# Nanobody mutations at the interface with a Hahellaceae ubiquinone-binding protein

Target, a ubiquinone-binding protein from Hahellaceae: MRTPMQMFELVNDVEAYPKFLPWCRQVAVLSAGERAMTASLTVGKGRVLHSFTTRNTLSPHESIHMQLVDGPLSRLQGTWQFKPLGAEGCRVTLSLDYGLSGRLSSFAAEPLLQSMAGEVMDAFIKRAGELY

Starting nanobody, numbered sequentially along the chain: EVQLVESGGGLVQAGGSLRLSCVASGIITNNDVLAWYRQPPGNERDWVATIYLSLILYADSVKGRFTVSRDNAKNTLYLQMNSLEPEDTATYYCWDQNRKIWGQGTLVTVSS

Here is the predicted structure of the unmutated complex.
């Protein structure tokens, strides 16, 4: 069982993502602060690679809101939430809202995005077991 | 070991301009994440601007007034600061995210 603090820190450690997310090839942290950070993620499968830059607004141990700054999408917003589950547990949710219009041919793989989102949660749960 | 050295700070009146330089002792490329941060007196370091590949990002407080650029042939990162305000007073630091190194800083003082 993991606390909201532990799960928040795991999710916010974006530079570790290539170690345990097979779709994540590279992460660059472009700016960092107490309540905000900006990161560029290069993701892909096989020879198809895409880079996304998001500005992340941090509510420590409670939530991370992600908003697209640059990438092959018309829009992207996401929210991680970390809710206490008893004294020692955490309910983690990820909500994503994105659009593909404008550059659909280069990123017209909505089923791929959905698959990556599901795989990400399982990977974070497995990673938490390895760390905590 | 790569070192970063900032220069170009000084005293300037509000509305004025300064150009800061950050010279690296080693080779920098477009794959390096290079940034400017600033630390106002008595406060923590705040992000100012980042350059990475073709991407250039600015904090909202400096957009339209500050311009970051780099010259890889000279291993130098620049910050052009225009329309300076007293709130821009700070020690400005160069940051290399890939190597996790800071420069020593250069002080900018903007008087009313």

All structures and binding changes here were predicted by computer, not measured.

## CDR1 and CDR2 along the target's strands

V33A weakened predicted binding. In the starting design, the nanobody's Val33, in CDR1, rested against Leu30 on a target strand. The mutant could not be placed reliably on the target, but in these surroundings the loss of two methyl groups may have left Leu30 less well covered.

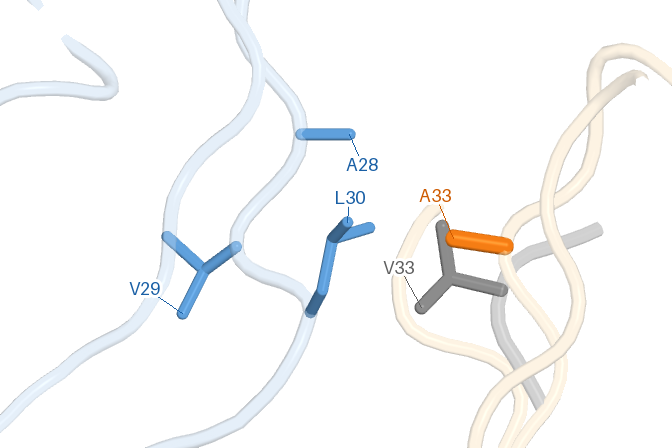
V33A beside target Ala28, Val29 and Leu30, with the old side chain gray, the new one orange and target residues blue. In every panel, a dashed line is a polar contact in that particular model; only those that persist from model to model count as bonds in the text.

When Y52R and L57F were introduced into CDR2, predicted binding declined sharply. The nanobody's Tyr52 had hydrogen-bonded to target Gln26 and lain against Ala28 and Leu30, while its Leu57 also touched Leu30. A charged arginine or a rigid phenylalanine might fit this nonpolar patch poorly, but the pose was uncertain and their effects could not be separated.

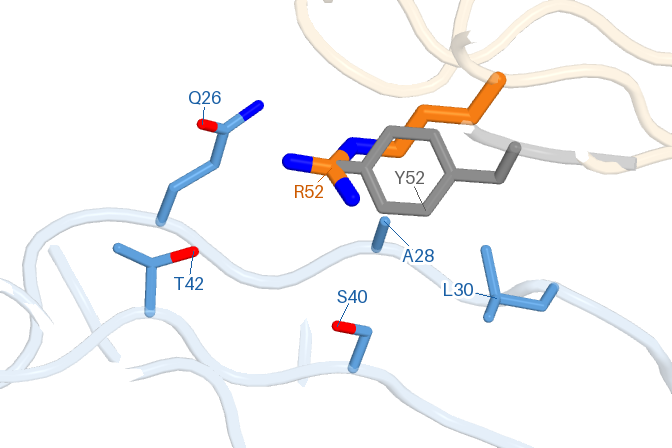
Y52R near target Gln26, Ala28, Leu30, Ser40 and Thr42.

The Y52H mutant's modelled interaction lost strength against the starting design, and no dependable pose emerged. Histidine keeps a ring but is shorter and more polar than tyrosine. It probably could not both reach the target's Gln26 and cover Ala28 and Leu30.

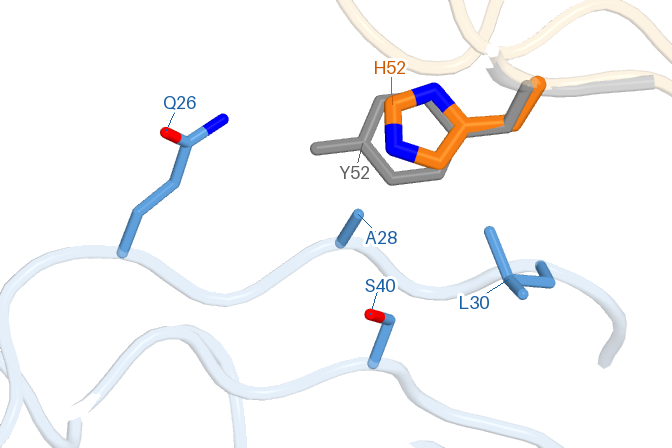
Y52H near target Gln26, Ala28, Leu30 and Ser40.

The mutant combining V33K, Y52W and K100V was predicted to bind far more weakly. It put a charge beside target Leu30, removed the tyrosine hydroxyl available to Gln26, and gave up the salt bridge from the nanobody's CDR3 Lys100 to Glu15 on a target helix. Any of these could have contributed, and the new contacts were unresolved.

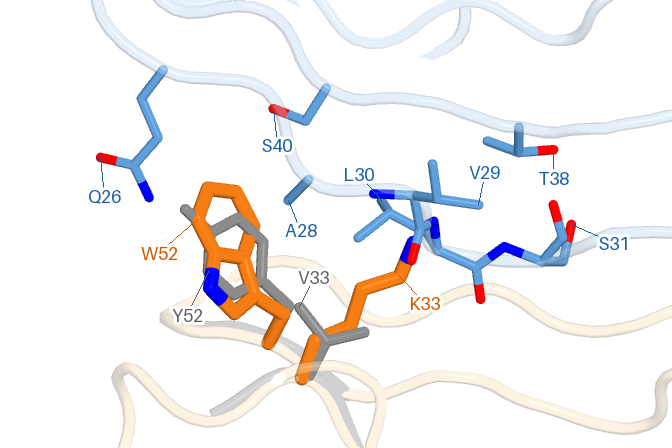
Y52W and V33K laid onto the earlier design's pose, near target Gln26, Ala28, Leu30 and Ser31.

I56K, in CDR2, was affinity-reducing in the predictions. The nanobody's Ile56 had made no steady contact with the target, and the lysine mutant had no clear placement, so the contacts did not explain this result.

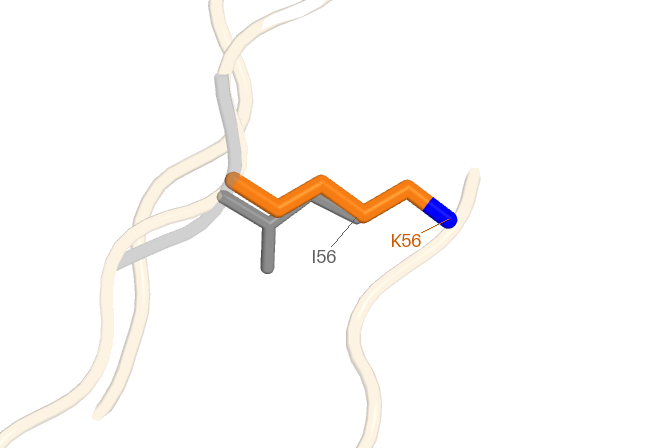
I56K, with no target residue close enough to be drawn.

Swapped into the starting design, L55H impaired computed binding. The nanobody's Leu55 had leaned on target Thr53 and Asp70. Although histidine can hydrogen-bond to such residues, no convincing pose formed, suggesting that leucine's nonpolar shape suited the spot better.

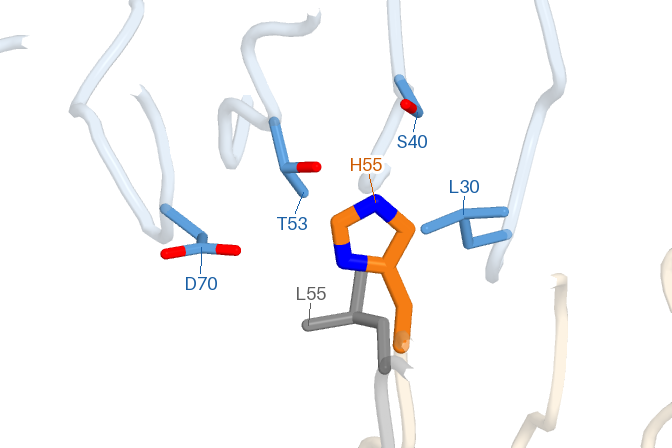
L55H near target Leu30, Ser40, Thr53 and Asp70.

## The Leu30 patch and the Glu15 edge

V33A and T50S together weakened predicted binding and left the pose in doubt. The nanobody's Thr50, in CDR2, had hydrogen-bonded to the backbone of target Leu30 and, like Val33, packed against that residue. Serine keeps the hydroxyl but lacks a methyl group. Since V33A had already fared worse alone, the decline could not be pinned on T50S.

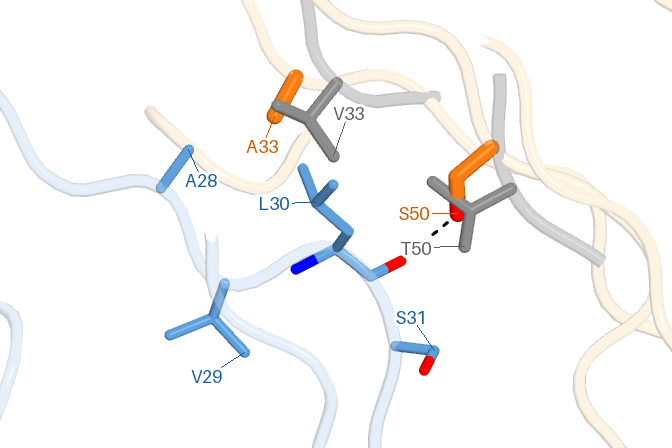
T50S and V33A near target Ala28, Val29, Leu30 and Ser31.

With Q97K and K100R in CDR3, modelled binding declined. The nanobody's Gln97 had hydrogen-bonded to target Glu15 and touched Val29, while Lys100 supplied the salt bridge. Both replacements were positive, yet the mutant found no settled position. Extra positive charge near Glu15 was apparently not enough, perhaps because the longer side chains fitted poorly.

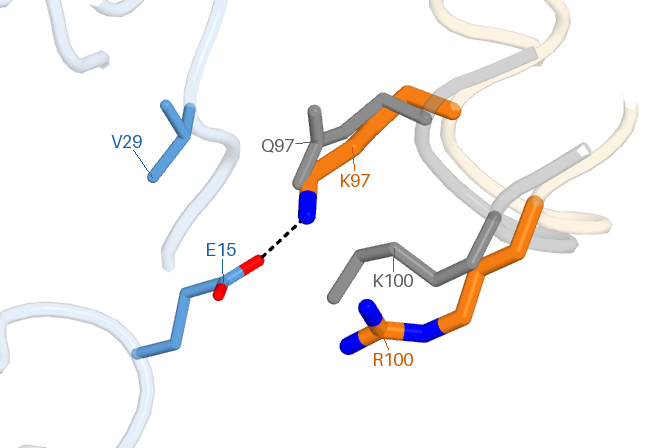
Q97K and K100R near target Glu15 and Val29.

The V33Q mutant's predicted interaction was much weaker than that of the starting design. Glutamine brought a longer, polar side chain to where valine had met target Leu30. Its contacts could not be established, but an amide is plausibly a poor partner for a leucine at close quarters.

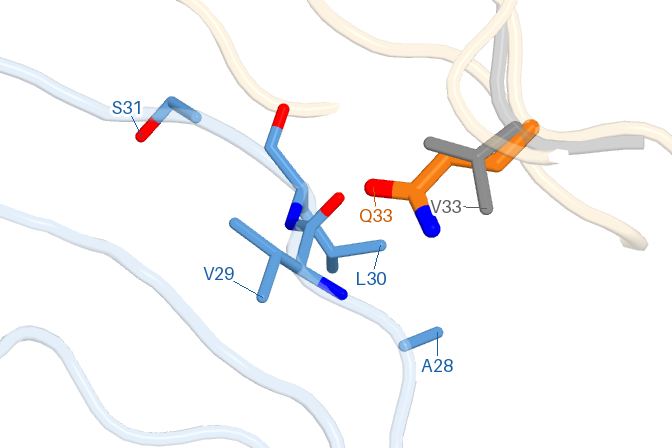
V33Q laid onto the earlier design's pose, near target Ala28, Val29, Leu30 and Ser31.

Taken together, V33Y, T50S and K100E gave a mutant expected to bind far more weakly, with no trustworthy pose. Tyrosine may have crowded target Leu30, and glutamate replaced the salt-bridging lysine with a charge that would repel target Glu15. No single mutation's share could be determined.

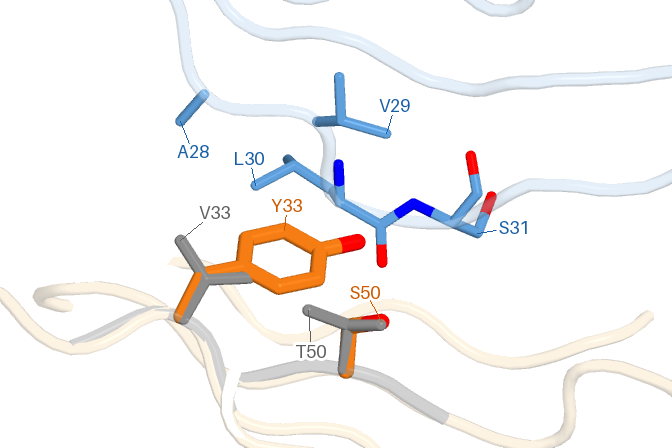
V33Y and T50S laid onto the earlier design's pose, near target Ala28, Val29, Leu30 and Ser31.

T50I was strongly affinity-reducing in the predictions. Isoleucine is branched like threonine, but it is larger and has no hydroxyl to offer the backbone of target Leu30. The mutant's placement was unclear, though the lost hydrogen bond and added bulk were both plausible causes.

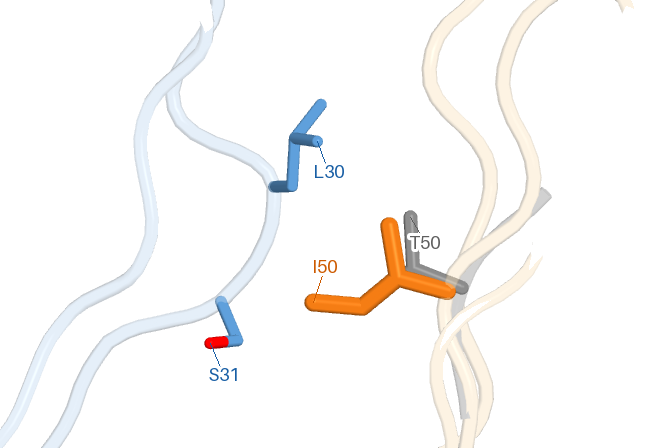
T50I laid onto the earlier design's pose, near target Leu30 and Ser31.

Introduced together, T50S, L57I and Q97N greatly boosted predicted binding. The nanobody's Ser50 kept both the backbone hydrogen bond and the packing at target Leu30. Ile57 still touched Leu30 and also reached Thr38, while Asn97 held the hydrogen bond to Glu15 but no longer packed against Val29. The nanobody's Leu55 also gained contact with Leu30.

These modest changes of shape may have let the surfaces settle together better, although none was tested alone. All three were carried forward in the best design so far.

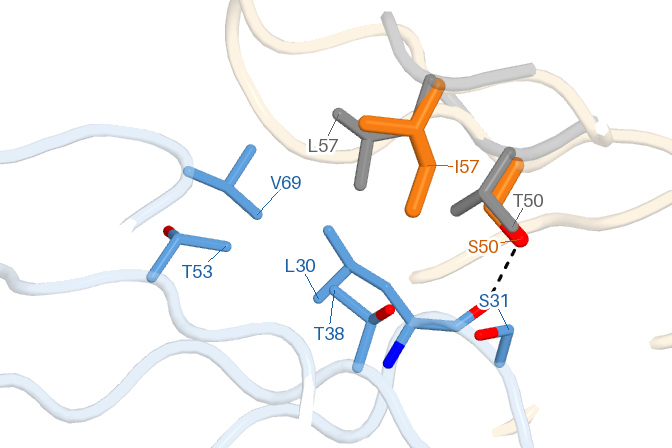
L57I and T50S near target Leu30, Ser31, Thr38, Thr53 and Val69.

## CDR3 and the neighbouring loops

N97G improved predicted binding over the best design so far and was kept. The nanobody's hydrogen bond from Asn97 to target Glu15 disappeared, and glycine made no steady contact in its place. Elsewhere, the nanobody's Leu55 left target Leu30 and packed against Asp70. The hydrogen bond was evidently dispensable, and removing the side chain may have given CDR3 room or flexibility to sit better.

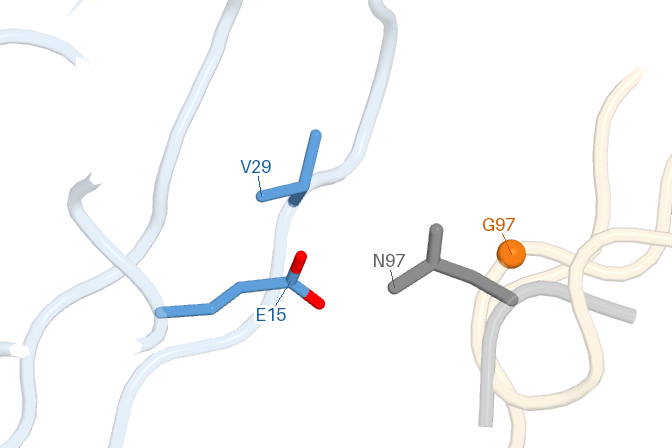
N97G near target Glu15 and Val29.

When V33A and L53G were added to the best design so far, predicted binding improved, and both were carried forward. The nanobody's Ala33 still packed against target Leu30, while CDR2 position 53 had no steady target contact before or after. Its Trp95, in CDR3, gained contact with target Ala32, and its Ile57 lost touch with Leu30.

V33A had weakened predicted binding in the starting design. Either its effect depended on the surrounding mutations or L53G outweighed its cost, perhaps by loosening CDR2.

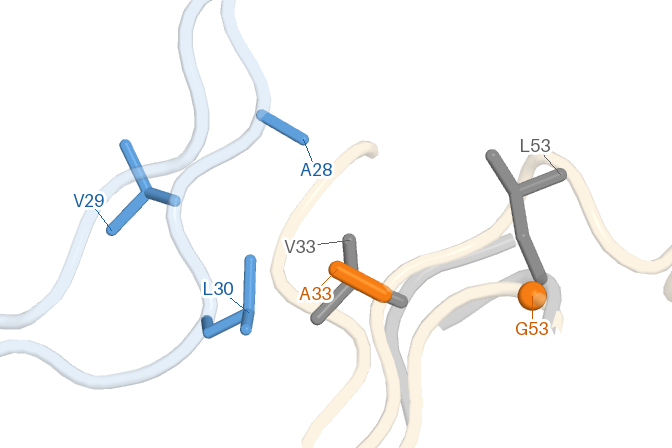
V33A and L53G, with target Ala28, Val29 and Leu30.

The modelled interaction of the mutant carrying W95F, G97R and K100N lost much of the strength of the best design so far. The nanobody's Trp95 had spanned target Val29, Ser31 and Ala32, and Gly97 had only grazed Glu15 and Val29. The mutations shrank that ring, put a long side chain where there had been none, and removed the charge paired with Glu15. With the pose unresolved, any of them could have been responsible.

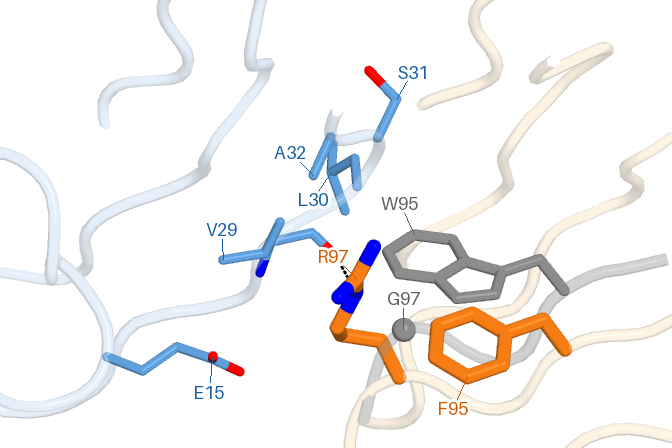
G97R and W95F near target Glu15, Val29, Leu30, Ser31 and Ala32.

The S50G and G97P mutant was predicted to bind far more weakly than the best design so far, and could not be positioned with confidence. Glycine removed the nanobody hydroxyl that had bonded to the backbone of target Leu30, and proline restricted a previously flexible point in CDR3. Either change, or both, may have disturbed the fit.

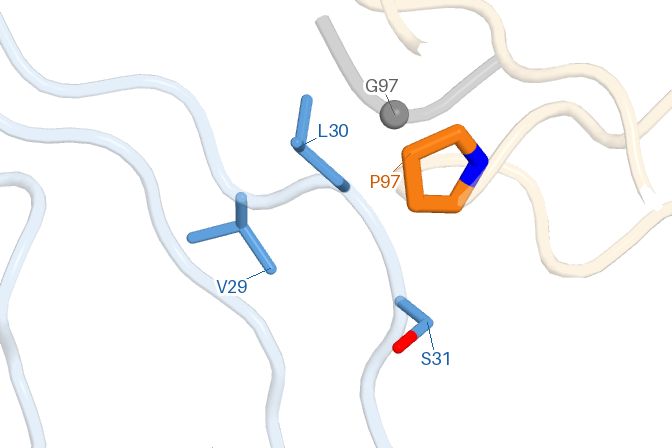
G97P near target Val29, Leu30 and Ser31.

## The whole interface

The best design overall carried V33A, T50S, L53G, L57I and Q97G. It was predicted to bind far better than the starting nanobody, with a confidently modelled interface.

Final sequence: EVQLVESGGGLVQAGGSLRLSCVASGIITNNDALAWYRQPPGNERDWVASIYGSLIIYADSVKGRFTVSRDNAKNTLYLQMNSLEPEDTATYYCWDGNRKIWGQGTLVTVSS

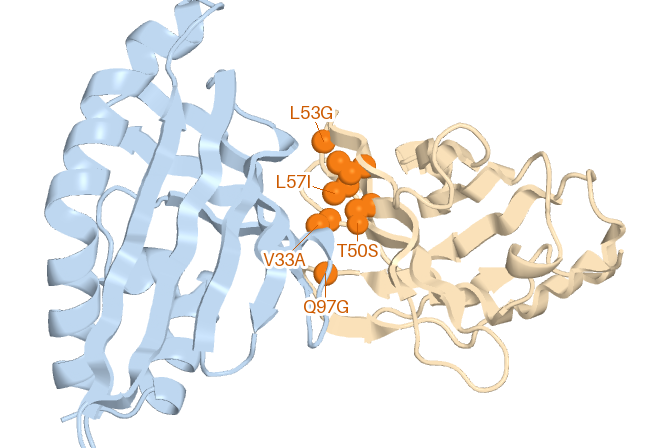
The final complex, with the target pale blue, the nanobody pale orange and side chains that differ from the start as orange spheres.

The predictions favored a close fit around target Leu30. Nanobody position 33 suited a small nonpolar side chain, with alanine succeeding only alongside other mutations. Position 50 suited a small hydroxyl-bearing residue that could bond to Leu30's backbone. Tyrosine remained the preferred residue at position 52, bonding to target Gln26 and covering Ala28, Leu30 and Ser40. Aliphatic side chains served at 55, against target Thr53 and Asp70, and at 57, against Thr38.

In the framework, Tyr37 bonded to the backbone of target Ala32 and Trp47 lay against Ser31 and Arg55, though neither was varied. In CDR3, the favored arrangement had Trp95 over target Val29, Ser31 and Ala32, glycine at 97, and Lys100 paired with target Glu15. Positions 95 and 100 were changed only in combination, so the evidence for them was less direct.

The predictions argued against glutamine at 33, isoleucine at 50, histidine at 52 or 55, and lysine at 56. More tentatively, they disfavored bulky or charged residues at 33, long basic residues or proline at 97, and losing either the hydroxyl at 50 or the lysine facing Glu15.